The target is ribosome-binding factor A from Clostridia.

Target sequence: MERIERISEEIKREISDIIQNELKDPRLSKLISITEVNVTKDLRYAKVYVSVMGSEEEKANSLEGLKSAAGFIRREIGRRVQLRYTPEIHFELDNSIERGAYITKLINETSAQNKGSKDPEDT

Starting nanobody binder, numbered sequentially along its chain: QVQLQESGGGLVQAGGSLRLSCVASGRISSDDIMVWFRQAPGKERKFVAAIRREHTGYAESVKGRFTISRDNAKNTVHLQMNSLKPEDTAVYYCHSFNIYGTRHYWGKGTQVTVSS

All structures and outcomes here are computed predictions, untested by experiment.

## Variant 1

Problem: What does G57->S, in CDR2, do for the starting binder?

Solution: It is predicted to be beneficial and becomes the template, the design on which further changes are made. Glycine only grazes target L31, M53 and G54, whereas serine hydrogen-bonds to target E58, a likely source of the gain. The binder also shifts, trading some framework contacts for new ones with target M53, G54 and E98.

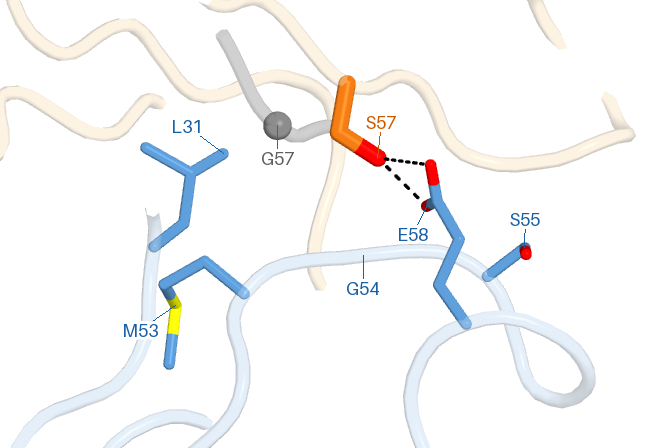
G57->S near target L31, M53, G54 and E58, with the old side chain gray, the new one orange and target residues blue. Only one of the repeated predictions is pictured each time, with dashes for its possible hydrogen bonds; some don't hold up in repeat predictions, and the text doesn't count them.

## Variant 2

Problem: How does I99->V, in CDR3, compare with the template?

Solution: It outperforms the template in silico and is kept. Both residues rest against target Q20 and hydrogen-bond through their backbone to target S33. Valine is one carbon smaller, but the contacts do not explain its advantage.

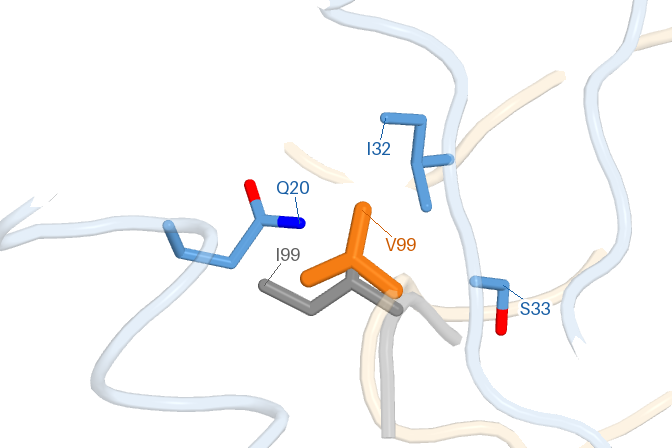
I99->V with target Q20, I32 and S33.

## Variant 3

Problem: What follows from the CDR2 reversal S57->G?

Solution: It is predicted to be deleterious, so serine stays. The hydrogen bond to target E58 disappears, as do backbone bonds from binder F47 to target E98 and from binder N98 and G101 to target S33. Serine may therefore steady the interface beyond its own loop.

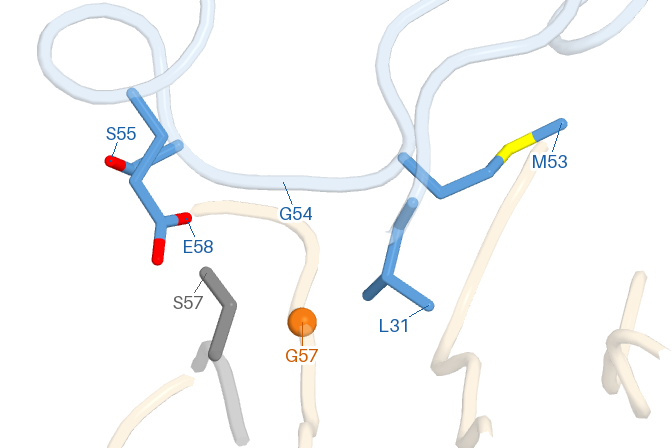
S57->G with target L31, M53, G54 and E58.

## Variant 4

Problem: How does H55->Y/N98->I, spanning CDR2 and CDR3, fare?

Solution: It underperforms severely in silico and is discarded. Tyrosine lies against target K30 as histidine does, but isoleucine loses asparagine's backbone bond to target S33. The binder moves, separating its F47 from target E98 and its R52 from target L31. Neither change can be blamed individually.

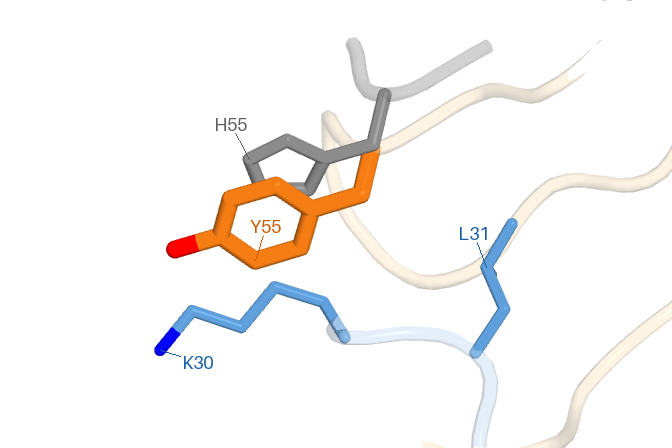
H55->Y with target K30 and L31.

## Variant 5

Problem: What happens when F97->L/Y100->N replaces two aromatic residues in CDR3?

Solution: The pair is predicted to be beneficial, and both changes enter the template. Leucine keeps the contact with target S33 but gives up target M53 and I97. Asparagine only brushes the surface, where tyrosine leans on target S16 and D17.

In the shifted pose, binder I33 meets target M53, and binder V99 forms a backbone-to-backbone hydrogen bond with target I34. Smaller side chains may let the loop settle against this strand, though this variant alone cannot apportion the credit.

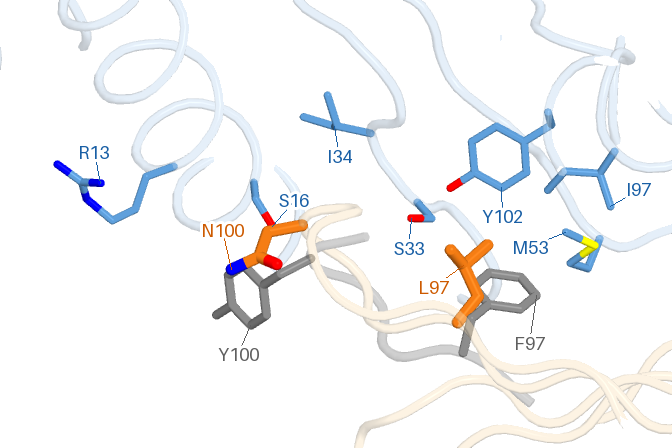
F97->L/Y100->N with target S16, S33, I34, M53 and I97.

## Variant 6

Problem: What is the effect of S29->D, which adds a negative charge to CDR1?

Solution: It is predicted to be neutral, and the template stands. Neither residue makes a lasting contact with the target, so the charge has no evident partner.

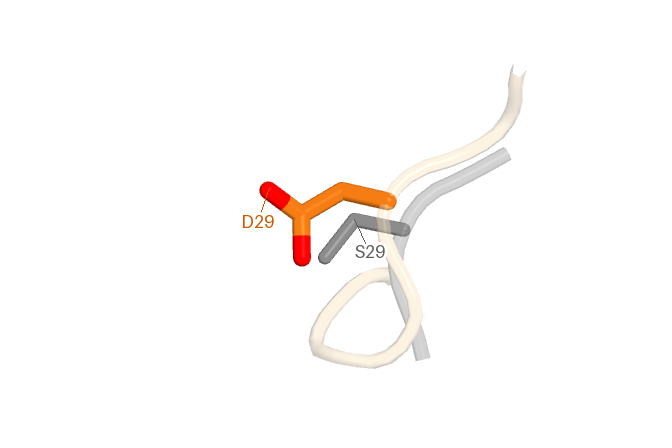
S29->D, with no target residue close enough to draw.

## Variant 7

Problem: How does the binder respond to G101->T in CDR3?

Solution: The change is predicted to be strongly deleterious and is rejected. Glycine pairs its backbone with that of target I34, while threonine has no stable contact. The binder shifts, and its N98 and V99 also lose their backbone bonds to that strand. A new hydrogen bond from binder T102 to target K12 does not compensate. Glycine probably permits a close approach or backbone shape that a branched residue hinders.

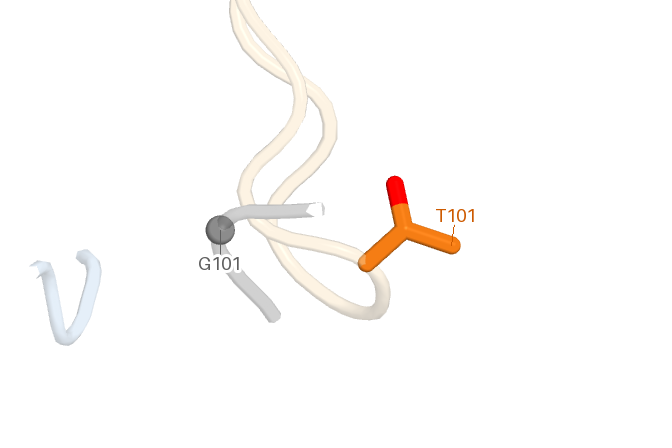
G101->T, with the old binder laid onto the new pose and no target residue near enough to draw.

## Variant 8

Problem: What comes of V35->E in CDR1?

Solution: It underperforms by a wide margin in silico, so valine remains. Glutamate still touches target M53, but the pose moves, parting binder F37 from that methionine and binder H104 from target Y102. The likely cost is burying a charge against a nonpolar side chain, which cannot replace the water a carboxylate gives up.

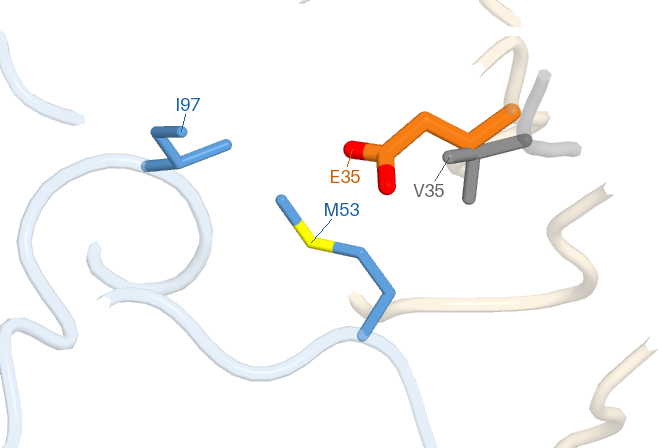
V35->E with target M53 and I97.

## Variant 9

Problem: How does the CDR3 pair G101->T/R103->E perform?

Solution: It is predicted to be highly deleterious and is dropped. Binder position 103 has no steady partner with either charge. Backbone bonds to target S33 and I34 vanish as they do with G101->T alone, suggesting that threonine suffices to explain the loss.

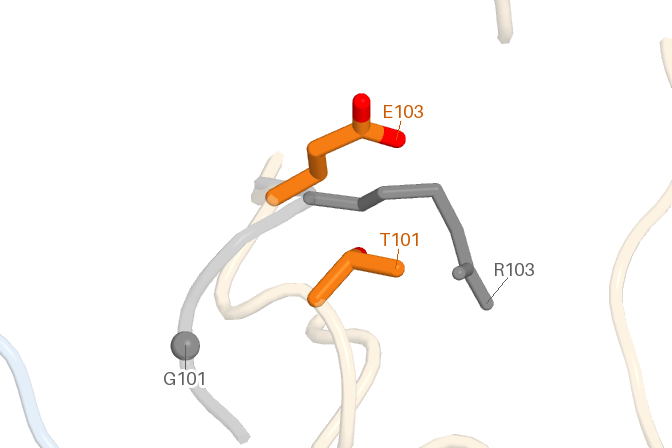
G101->T/R103->E, with the old binder overlaid on the new pose and no target residue within drawing range.

## Variant 10

Problem: What does L97->E do in CDR3?

Solution: It underperforms in silico, and leucine is retained. Glutamate hydrogen-bonds to target S33, but the pose shifts and binder N98 and V99 lose their backbone bonds to that serine. Binder H104 also loses its packing against target Y102. The carboxylate may compete with the loop's own backbone for a partner.

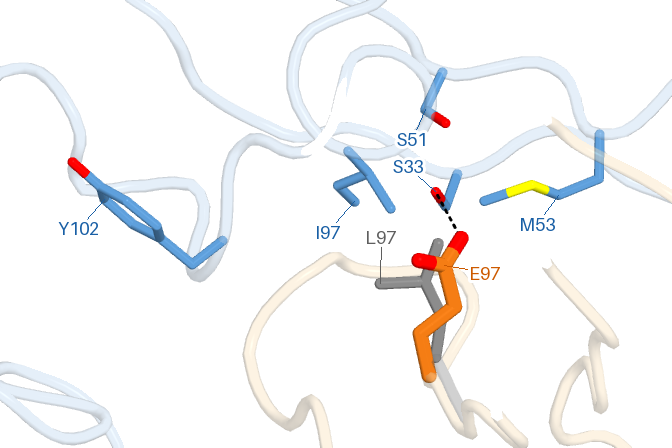
L97->E with target S33, M53, I97 and Y102.

## Variant 11

Problem: Where does S29->D/N100->Y, in CDR1 and CDR3, leave the design?

Solution: The predicted effect is neutral, and neither change is adopted. Aspartate again finds no partner. Tyrosine regains target S16 and D17, and binder L97 reaches target M53. However, binder I33 leaves that methionine, and binder V99 loses its bonds to target S33 and I34. The gains and losses appear to cancel.

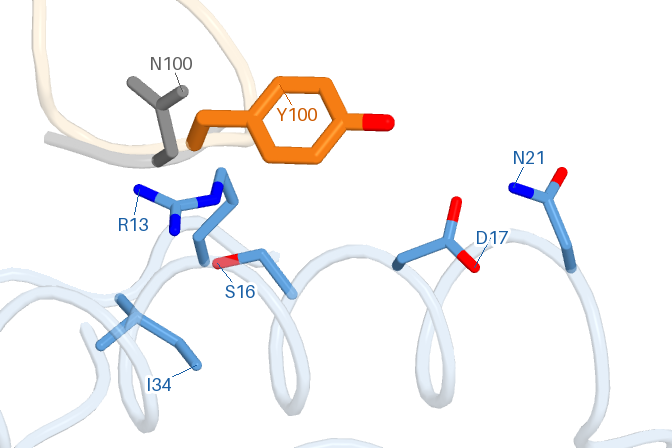
N100->Y with target R13, S16, D17 and I34.

## Variant 12

Problem: What is the result of N98->T in CDR3?

Solution: It roughly matches the template in silico and is not kept. Despite a shift in pose, threonine preserves the bond to target S33. That bond uses the binder's backbone, which may explain why either small polar side chain serves.

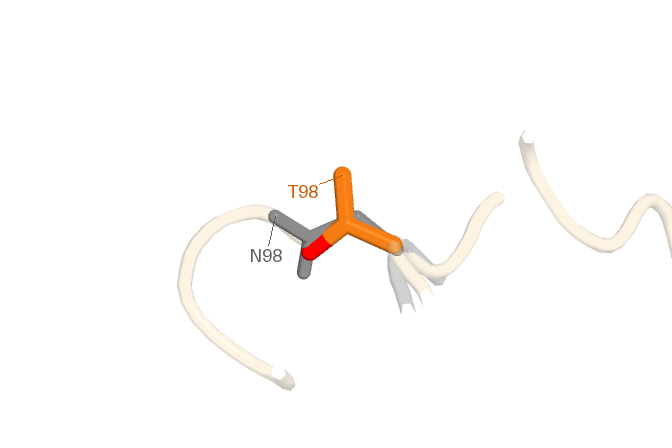
N98->T, with no target residue close enough to show.

## Variant 13

Problem: What if G101->T/T102->G swaps two CDR3 neighbors?

Solution: The swap is predicted to be deleterious, leaving the template unchanged. Binder T101 makes a backbone bond to target K12 instead of target I34, and binder V99 loses its bond to that isoleucine too. The relocated glycine merely skims the strand. The penalty is milder than for G101->T alone, perhaps because flexibility next door relieves some strain.

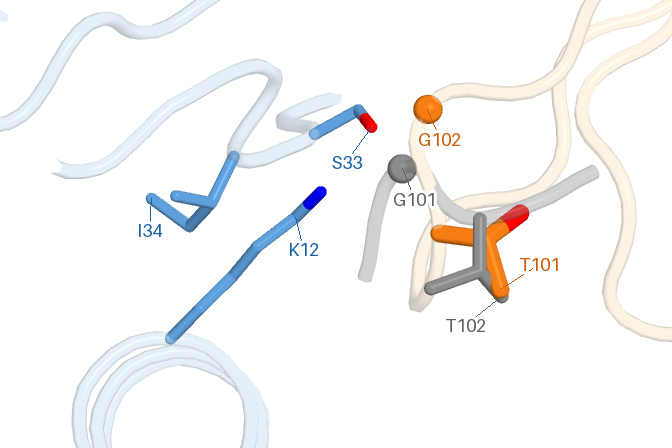
G101->T/T102->G with target K12, S33 and I34.

## Variant 14

Problem: How does the CDR3 reversal L97->F compare?

Solution: It underperforms in silico, so leucine stays. Phenylalanine touches target M53 as well as target S33, while binder I33 loses the methionine. Although other contacts form, the ring may crowd this patch. Together with variant 11, this points to F97->L as the useful change in variant 5.

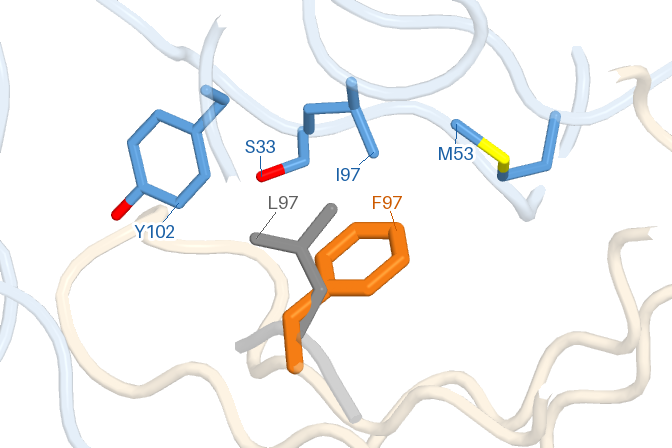
L97->F with target S33, M53, I97 and Y102.

## Variant 15

Problem: What effect does Y105->H have in CDR3?

Solution: It is predicted to be neutral and is not carried forward. Tyrosine grazes target N114, and histidine grazes target D122, both in the target's tail. The pose shifts and binder V99 gains a backbone bond to target S16, without a clear benefit.

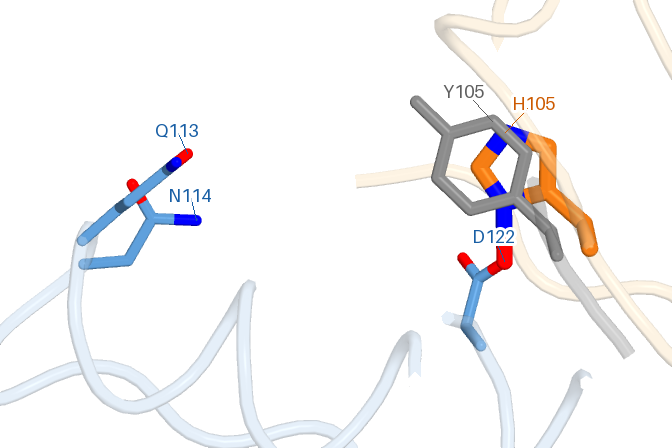
Y105->H with target Q113, N114 and D122.

## Variant 16

Problem: How does Y105->S, which removes this ring, fare?

Solution: It performs about like the template in silico, and tyrosine remains. Serine has no persistent target contact, and binder H104 loses its packing against target Y102. Binder position 105 seems peripheral.

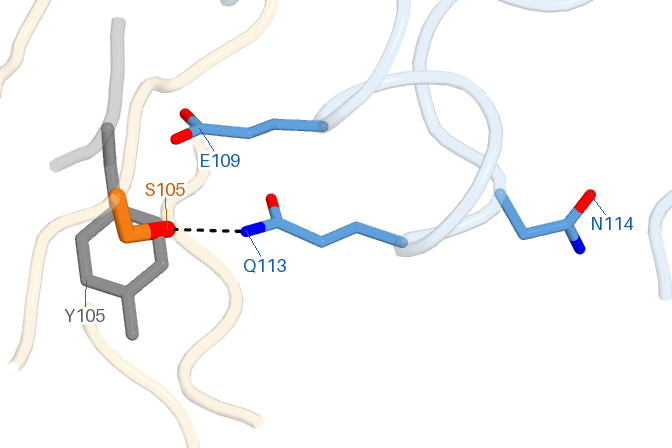
Y105->S with target E109, Q113 and N114.

## What the predictions favor

The best design is variant 5, which carries G57->S/F97->L/I99->V/Y100->N. It far outperforms the starting binder in silico, and its interface is predicted with confidence.

Final sequence: QVQLQESGGGLVQAGGSLRLSCVASGRISSDDIMVWFRQAPGKERKFVAAIRREHTSYAESVKGRFTISRDNAKNTVHLQMNSLKPEDTAVYYCHSLNVNGTRHYWGKGTQVTVSS

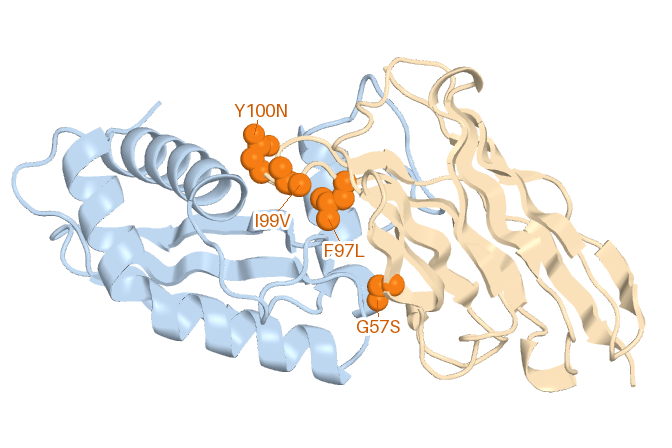
The final complex, with the target pale blue, the binder pale orange and the changed side chains as orange spheres.

The predictions favor a CDR3 whose backbone, at binder positions 98, 99 and 101, hydrogen-bonds to the target strand at S33 and I34. In this loop they prefer glycine at 101, leucine over phenylalanine or glutamate at 97, and valine over isoleucine at 99. Asparagine and threonine both suit position 98.

They also favor nonpolar surroundings for target M53, supplied by binder I33, V35, F37 and F47, and a small hydrogen-bond donor, serine, at binder position 57 facing target E58. Binder R52 bonds to target Q20 and K30, while binder H104 and W106 cover the helical target residues I97, Y102, I103 and L106, although no variant tests these three binder positions.

Binder positions 29, 100 and 105 appear tolerant of the changes tried. The predictions disfavor a negative charge beside target M53, a branched residue in place of binder G101, and new side-chain contacts gained by pulling CDR3 off the target strand.